Engineer: The target is RNA polymerase from the Bacillus cereus group, possibly just one domain: MRNVEELKGKSIEELNMPKGTIMLLQQNNVHTLYDLLQKTEDDFMQMVGVPQRRDTEGVHIVKRYFGRKELHLTLLEIEKYKVEYNIQ

The starting nanobody, numbered sequentially along the chain: QVQLVESGGGSVQAGGSLRLSCAASGSISSIRKMGWFRQAPGKEREGVAALLKRYGLTYYADSVKGRFTVSLDNAKNTVYLQMNSLKPEDTALYYCAASGSRNSLLIRPSDVDYWGQGTQVTVSA

Folding the sequences together gives this model.
Amino acid sequence: MRNVEELKGKSIEELNMPKGTIMLLQQNNVHTLYDLLQKTEDDFMQMVGVPQRRDTEGVHIVKRYFGRKELHLTLLEIEKYKVEYNIQ
Amino acid sequence: QVQLVESGGGSVQAGGSLRLSCAASGSISSIRKMGWFRQAPGKEREGVAALLKRYGLTYYADSVKGRFTVSLDNAKNTVYLQMNSLKPEDTALYYCAASGSRNSLLIRPSDVDYWGQGTQVTVSA
């Protein structure tokens, strides 16, 4: 039987979302699918990214803000995992 | 805690329009999503359209996209469903639905915390 605790071992890199948005989530301490499910719409819309110039291949700009498109995609992904894991 | 009251149902010929209303009252600060489901005889209740109140995100079933519009009057806590270009297959009992969920879409009946009584829409050929 699947349950929500299994999501603590699953990285948000499994999400079908742009890498810049995944990195923004990671900068805001969302690392697992379990972490994702604990966040609210308001939490997401308040997230702010910090520009990064640390990768070895050049400047990569992390998204600075979580917008309505990002929220929509994220809620769709949340719905997918709620169905798969039979979460209310 | 939350009461949902639908109105605006009725009979119309194919190609016509109807506007459904659903007024919310009670503990309405807990409502984050509002929307519409429908159920035709012998079929399962299905999501039609939904709106996330705070951020204005809207959803539509593929079968109604381009024909139906969901909107919200925040001052009246009333959600509307404008139904244009109606077809006989739109005939159903239409339910207002609301949810306090902070991270789900109002797509599945299991997402719904509060239901209205339903209002009948009948579209004749």
């Amino acid at each position: 039987m699947r349950n929500v605790e299994e999501l603590k071992g699953k990285s948000i890199e499994e999400l079908n979302m742009p890498k810049g948005t995944i990195m923004l989530l990671q900068q805001n301490n969302v690392h697992t699918l379990y972490d994702l499910l604990q966040k609210t719409e308001d939490d997401f819309m308040q997230m702010v990214g910090v520009p990064q110039r640390r990768d070895t291949e050049g400047v990569h700009i992390v998204k600075r803000y979580f917008g309505r498109k990002e929220l929509h995609l994220t809620l769709l992904e949340i719905e997918k995992y709620k169905v798969e894991y039979n979460i209310q | 805690q939350v009461q949902l009251v639908e109105s605006g149902g009725g009979s119309v010929q194919a190609g016509g329009s109807l506007r459904l209303s659903c007024a919310a009252s009670g503990s309405i600060s807990s409502i984050r999503k509002m929307g519409w489901f429908r159920q035709a005889p012998g079929k399962e209740r299905e999501g039609v359209a939904a709106l996330l109140k705070r951020y204005g995100l809207t959803y539509y079933a593929d079968s109604v996209k381009g024909r139906f519009t969901v909107s919200l009057d925040n001052a009246k806590n009333t959600v509307y469903l404008q139904m244009n270009s109606l077809k006989p297959e739109d005939t159903a009992l239409y339910y207002c639905a609301a949810s306090g969920s902070r991270n789900s879409l109002l797509i599945r009946p299991s997402d719904v915390d509060y239901w209205g009584q339903g209002t009948q829409v009948t579209v004749s050929a």

Analyst: Every structure and outcome here is inferred from computational prediction rather than measured.

Engineer: How is Y55L/L57K in the binder expected to compare with the start?

Analyst: Binding is likely impaired. In CDR2, Y55 rests against target E41, M45 and L71 and hydrogen-bonds to D42, while L57 lies along R68, L71 and H72. Leucine cannot make that bond, and lysine may be repelled by R68, but the variant's placement is uncertain.

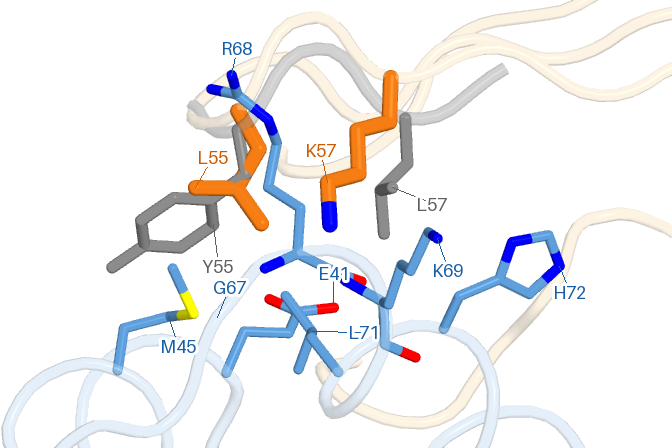
Y55L/L57K overlaid on the earlier pose near target M45, R68 and L71, with old side chains gray, new ones orange and target residues blue. Throughout, dashed lines are the polar contacts of just the one model drawn; a bond that most other predictions lack is treated as absent in the text.

Engineer: Is R54N/Y55S/S104T/L105M harmful or helpful?

Analyst: Harmful, by prediction, with no reliable pose. Asparagine gives up R54's salt bridge to target D42, and serine removes Y55's ring. In CDR3, S104 only grazes the target, while L105 touches its L75 and L76. The blame cannot be divided.

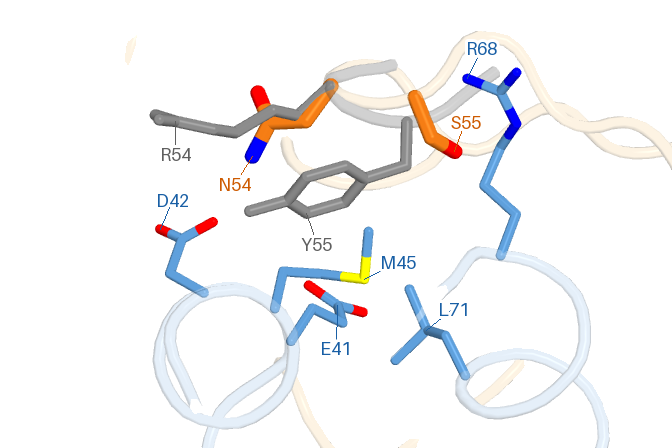
R54N and Y55S overlaid on the earlier pose beside target D42, M45 and L71.

Engineer: If we make Y59D, do we lose affinity?

Analyst: Yes, predicted affinity falls, and the docking becomes uncertain. Binder Y59 leans on target L76, and a small, charged aspartate is presumably a poor partner for that leucine.

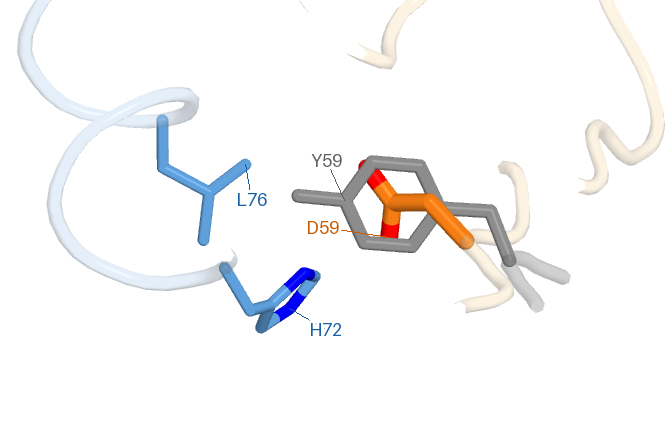
Y59D beside target H72 and L76.

Engineer: Consider L52N/Y55L/N103I/S104L. Does it raise, lower or preserve binding?

Analyst: It lowers predicted binding and leaves no trustworthy pose. Binder L52 touches target E41, and N103 hydrogen-bonds to K82 and the backbone of L37 and K39. Isoleucine cannot supply those bonds, but Y55's ring also goes, so the cause stays open.

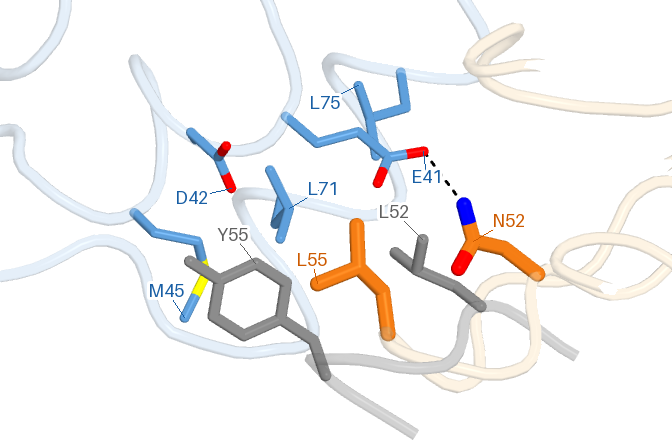
L52N and Y55L near target E41, D42 and M45.

Engineer: Is the N103T variant predicted to bind more strongly?

Analyst: Yes, it appears to, and it becomes the incumbent. Threonine trades the asparagine's hydrogen bonds for a close fit against target T40. Its compact, branched shape may suit this spot, and those bonds seem dispensable.

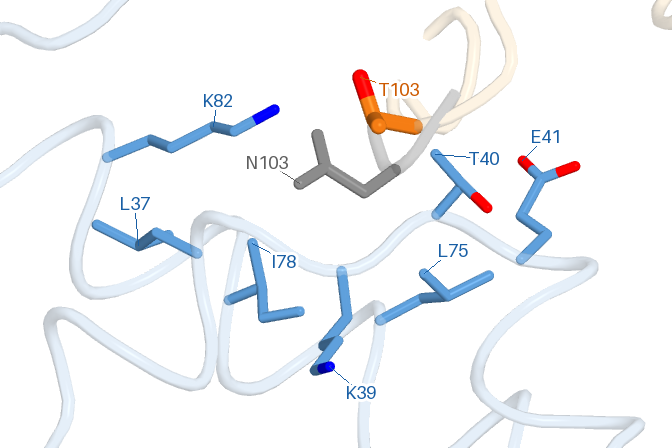
N103T among target L37, K39, T40 and K82.

Engineer: What is expected of L57F/T58H/T103H/S104H against that incumbent?

Analyst: Binding is likely much impaired. Rings replace the binder's L57, the T103 that meets target T40, and two marginal contacts, T58 by target H72 and S104 by E41 and K82. Crowding is plausible, though no dependable structure shows it.

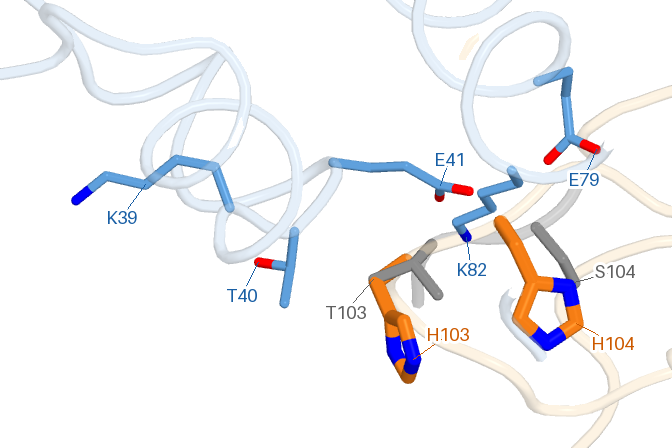
T103H and S104H near target T40, E41 and K82.

Engineer: Does K33R/Y55R help or harm?

Analyst: It harms greatly, in the prediction, and the pose is unresolved. Arginine keeps the charge that CDR1's K33 uses to pair with target E41. At binder position 55, it puts a charge where a ring covers target M45 and L71, my likelier suspect.

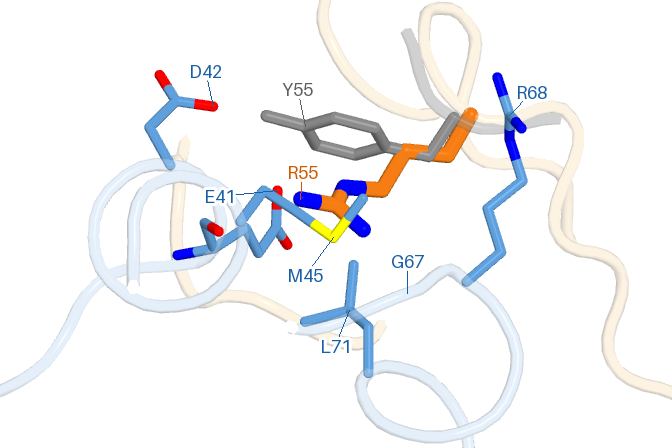
Y55R overlaid on the earlier pose near target D42, M45, R68 and L71.

Engineer: Do we lose affinity with L105F?

Analyst: Yes, modelled affinity drops. Binder L105 now nestles against L75, L76 and E79 on a target helix. A rigid ring may fit badly there, though the variant cannot be placed with confidence.

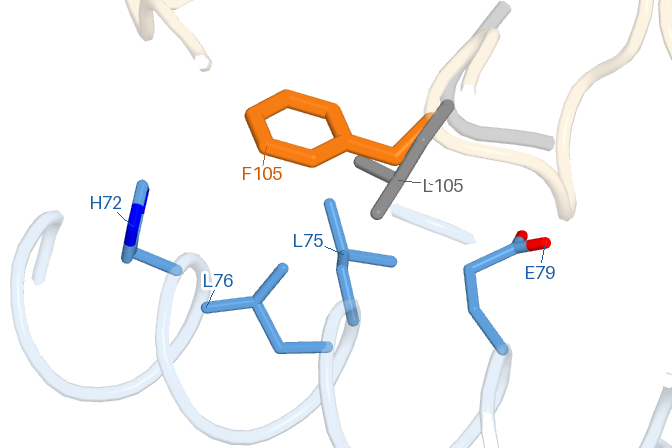
L105F beside target L75, L76 and E79.

Engineer: Take Y55H. Which way does binding move?

Analyst: Sharply down, by prediction, with no settled pose. This step isolates binder Y55. Histidine is aromatic but shorter and more polar, so it probably cannot both cover target M45 and L71 and reach D42.

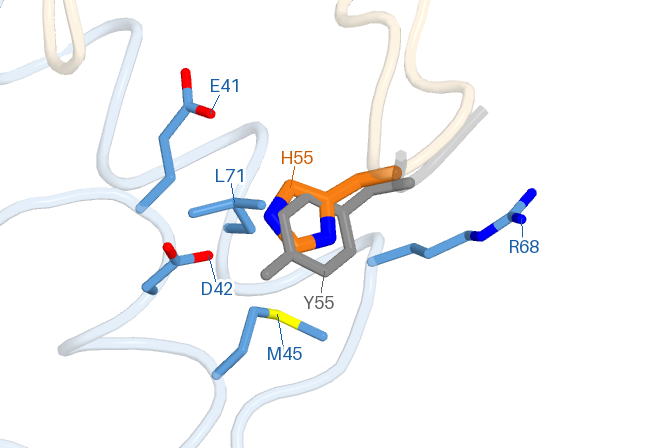
Y55H near target D42, M45 and L71.

Engineer: Is Y59F predicted to bind more strongly?

Analyst: Yes, and it is carried forward. Tyrosine touches only target L76, whereas phenylalanine reaches H72, L75 and L76, and binder T58 gains a backbone hydrogen bond to H72. Dropping the hydroxyl seems to let the ring settle onto this largely hydrophobic patch, consistent with aspartate faring worse.

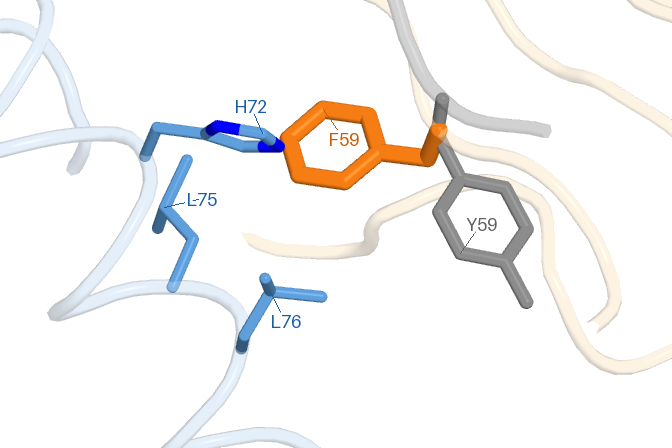
Y59F beside target H72, L75 and L76.

Engineer: What is the expected outcome of L105Y?

Analyst: Binding is likely far weaker. Tyrosine meets target L75 and E79 just as leucine does. However, backbone hydrogen bonds from binder T58 to target H72 and binder R102 to target E41 disappear, although T103 gains one to target K82. The ring's bulk may unseat both loops.

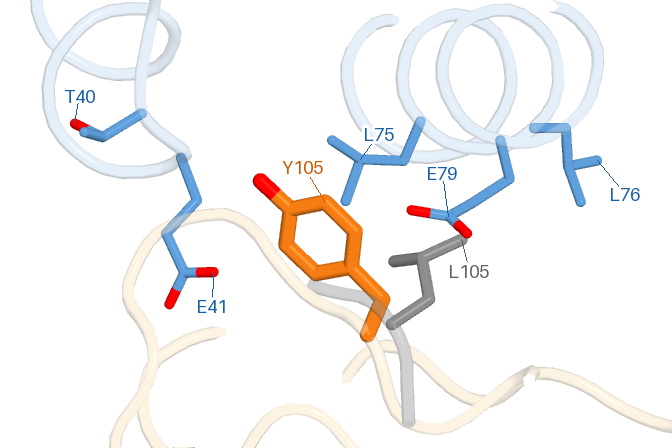
L105Y near target E41, L75 and E79.

Engineer: Is L57F alone harmful or helpful?

Analyst: Harmful, the prediction suggests. The ring keeps target R68 and L71 but leaves H72 for M45 and G67. Binder Y55 loses its contact with L71 and its backbone bond to R68, and T58's backbone bond moves from H72 to R68. Despite new CDR3 contacts with target K82 and V83, disturbing Y55 probably costs more.

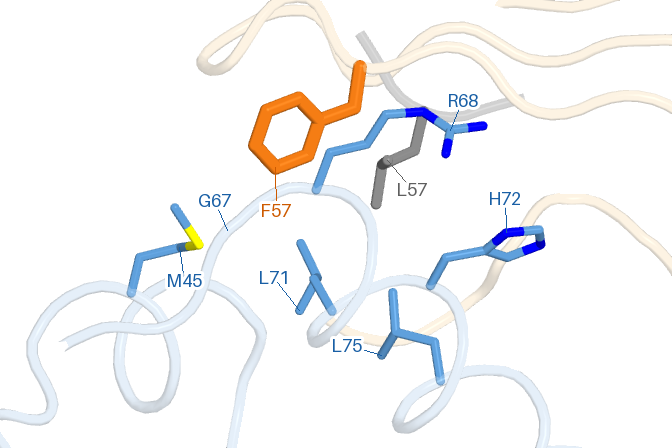
L57F among target M45, R68, L71 and H72.

Engineer: If we make R54K/L105I, does affinity suffer?

Analyst: No, we gain predicted affinity, and both changes stay. Lysine keeps the salt bridge to target D42, and isoleucine still sits against target L75 and E79. Charge and aliphatic character are preserved, but the unchanged contacts explain neither the gain nor which change supplies it.

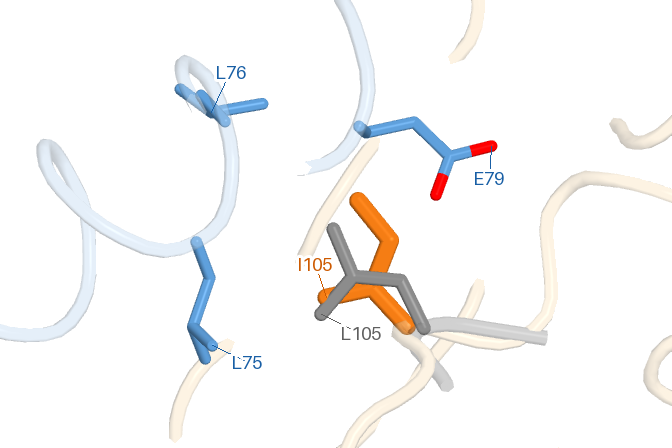
L105I beside target L75, L76 and E79.

Engineer: Consider G56S/I107L/S110L/D111S. What happens to binding?

Analyst: It is predicted to rise, making this the incumbent. Binder S56 adds a backbone hydrogen bond to target R68, L110 rests against target Q88 where serine hydrogen-bonded, and L107 loses isoleucine's faint touch on target E79. S111 removes a negative charge near E79. Binder R108 also gains contact with target V83 and no longer sits close to the positive K82. Less repulsion may help, but no change is isolated.

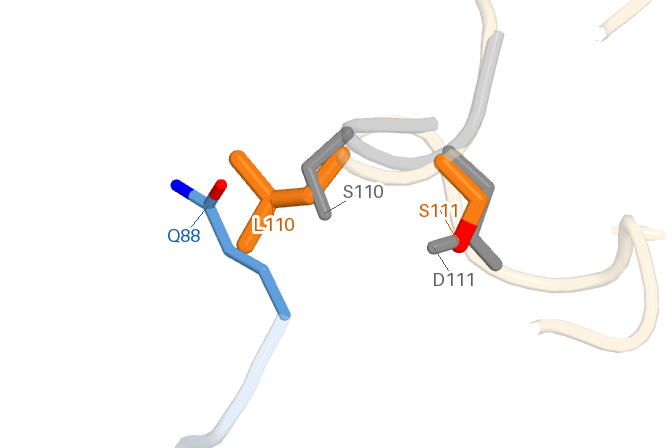
S110L and D111S, shown with target Q88.

Engineer: Is R32N/K33R/F59W/R102K predicted to bind more strongly?

Analyst: No, far more weakly, with no credible pose. Asparagine forfeits R32's salt bridges to target E41 and D42, and tryptophan may overfill F59's site. The other changes keep their charge but could disturb K33's pairing with E41, or R102's contacts with target T40 and E41.

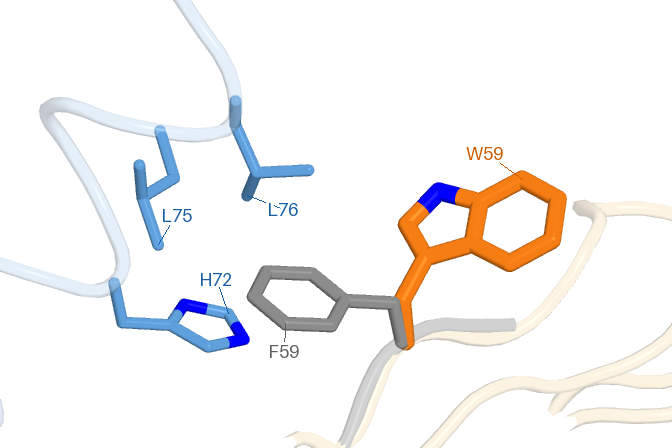
F59W overlaid on the earlier pose beside target H72, L75 and L76.

Engineer: How should K53I compare with the incumbent?

Analyst: Predicted binding is about the same, so K53 stays. Neither side chain makes lasting contact with the target, which probably explains the indifference.

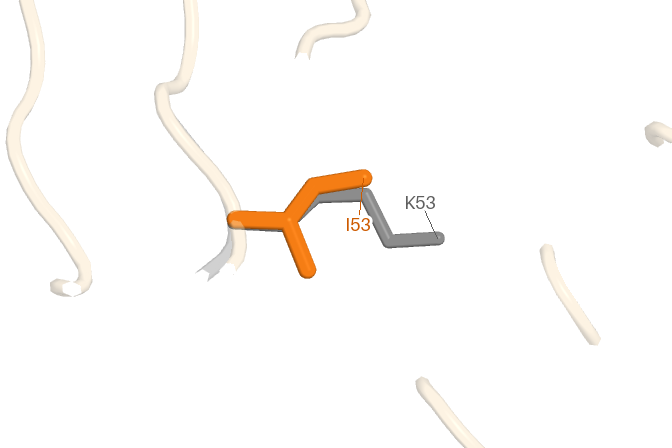
K53I, with no target residue close enough to be drawn.

Engineer: Is L52D/L57A helpful or harmful?

Analyst: Very harmful, as modelled. Aspartate puts a negative charge beside target E41, where leucine fits, and alanine gives up contact with target R68, L71 and H72. Binder Y55 and S56 also lose their backbone bonds to R68. Repulsion and lost packing could both contribute.

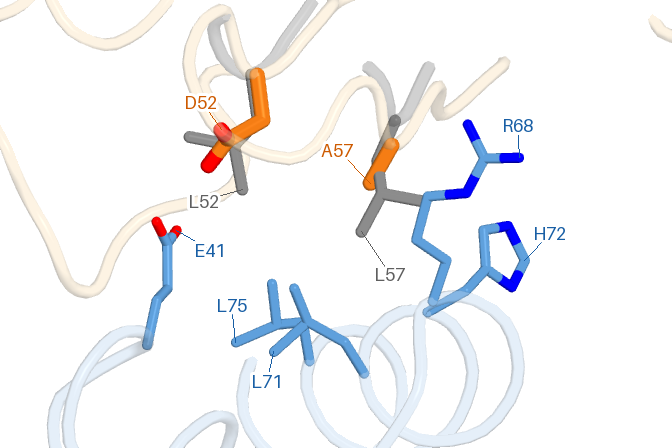
L52D and L57A near target E41, R68, L71 and H72.

Engineer: Which design is best overall?

Analyst: The one carrying R54K/G56S/Y59F/N103T/L105I/I107L/S110L/D111S, with a confidently modelled interface and far better predicted binding than the start: QVQLVESGGGSVQAGGSLRLSCAASGSISSIRKMGWFRQAPGKEREGVAALLKKYSLTFYADSVKGRFTVSLDNAKNTVYLQMNSLKPEDTALYYCAASGSRTSILLRPLSVDYWGQGTQVTVSA

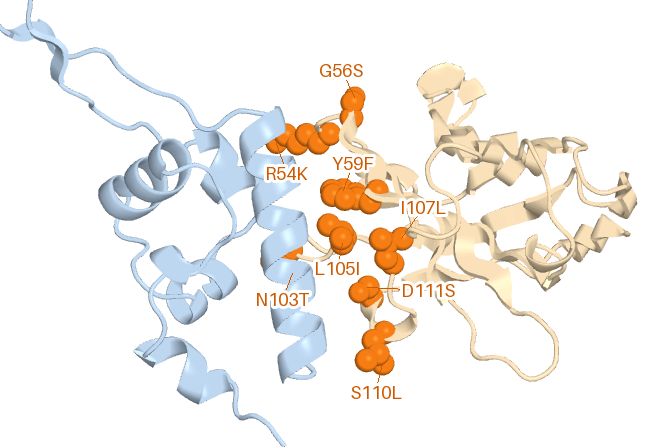
The final complex, with the target pale blue, the binder pale orange and side chains that differ from the start as orange spheres.

Engineer: What does this target want from a binder?

Analyst: The predictions favor positive side chains facing its acids: binder R32, K33 and K54 at target E41 and D42, and R108 at E79. Along the target's helices, they favor closely sized hydrophobic groups: binder Y55 over M45 and L71 with a hydrogen bond to D42, L57 along R68, L71 and H72, F59 on H72, L75 and L76, and leucine or isoleucine at 105 against L75. Binder L52 rests against target E41, compact T103 suits target T40, and backbone bonds to target E41, R68 and H72 complete the fit.

They disfavor replacing binder Y55, putting rings at 57 or 105, and aspartate at 59. Negative charge near target E41 or E79 also looks best avoided, though that evidence comes only from combined changes.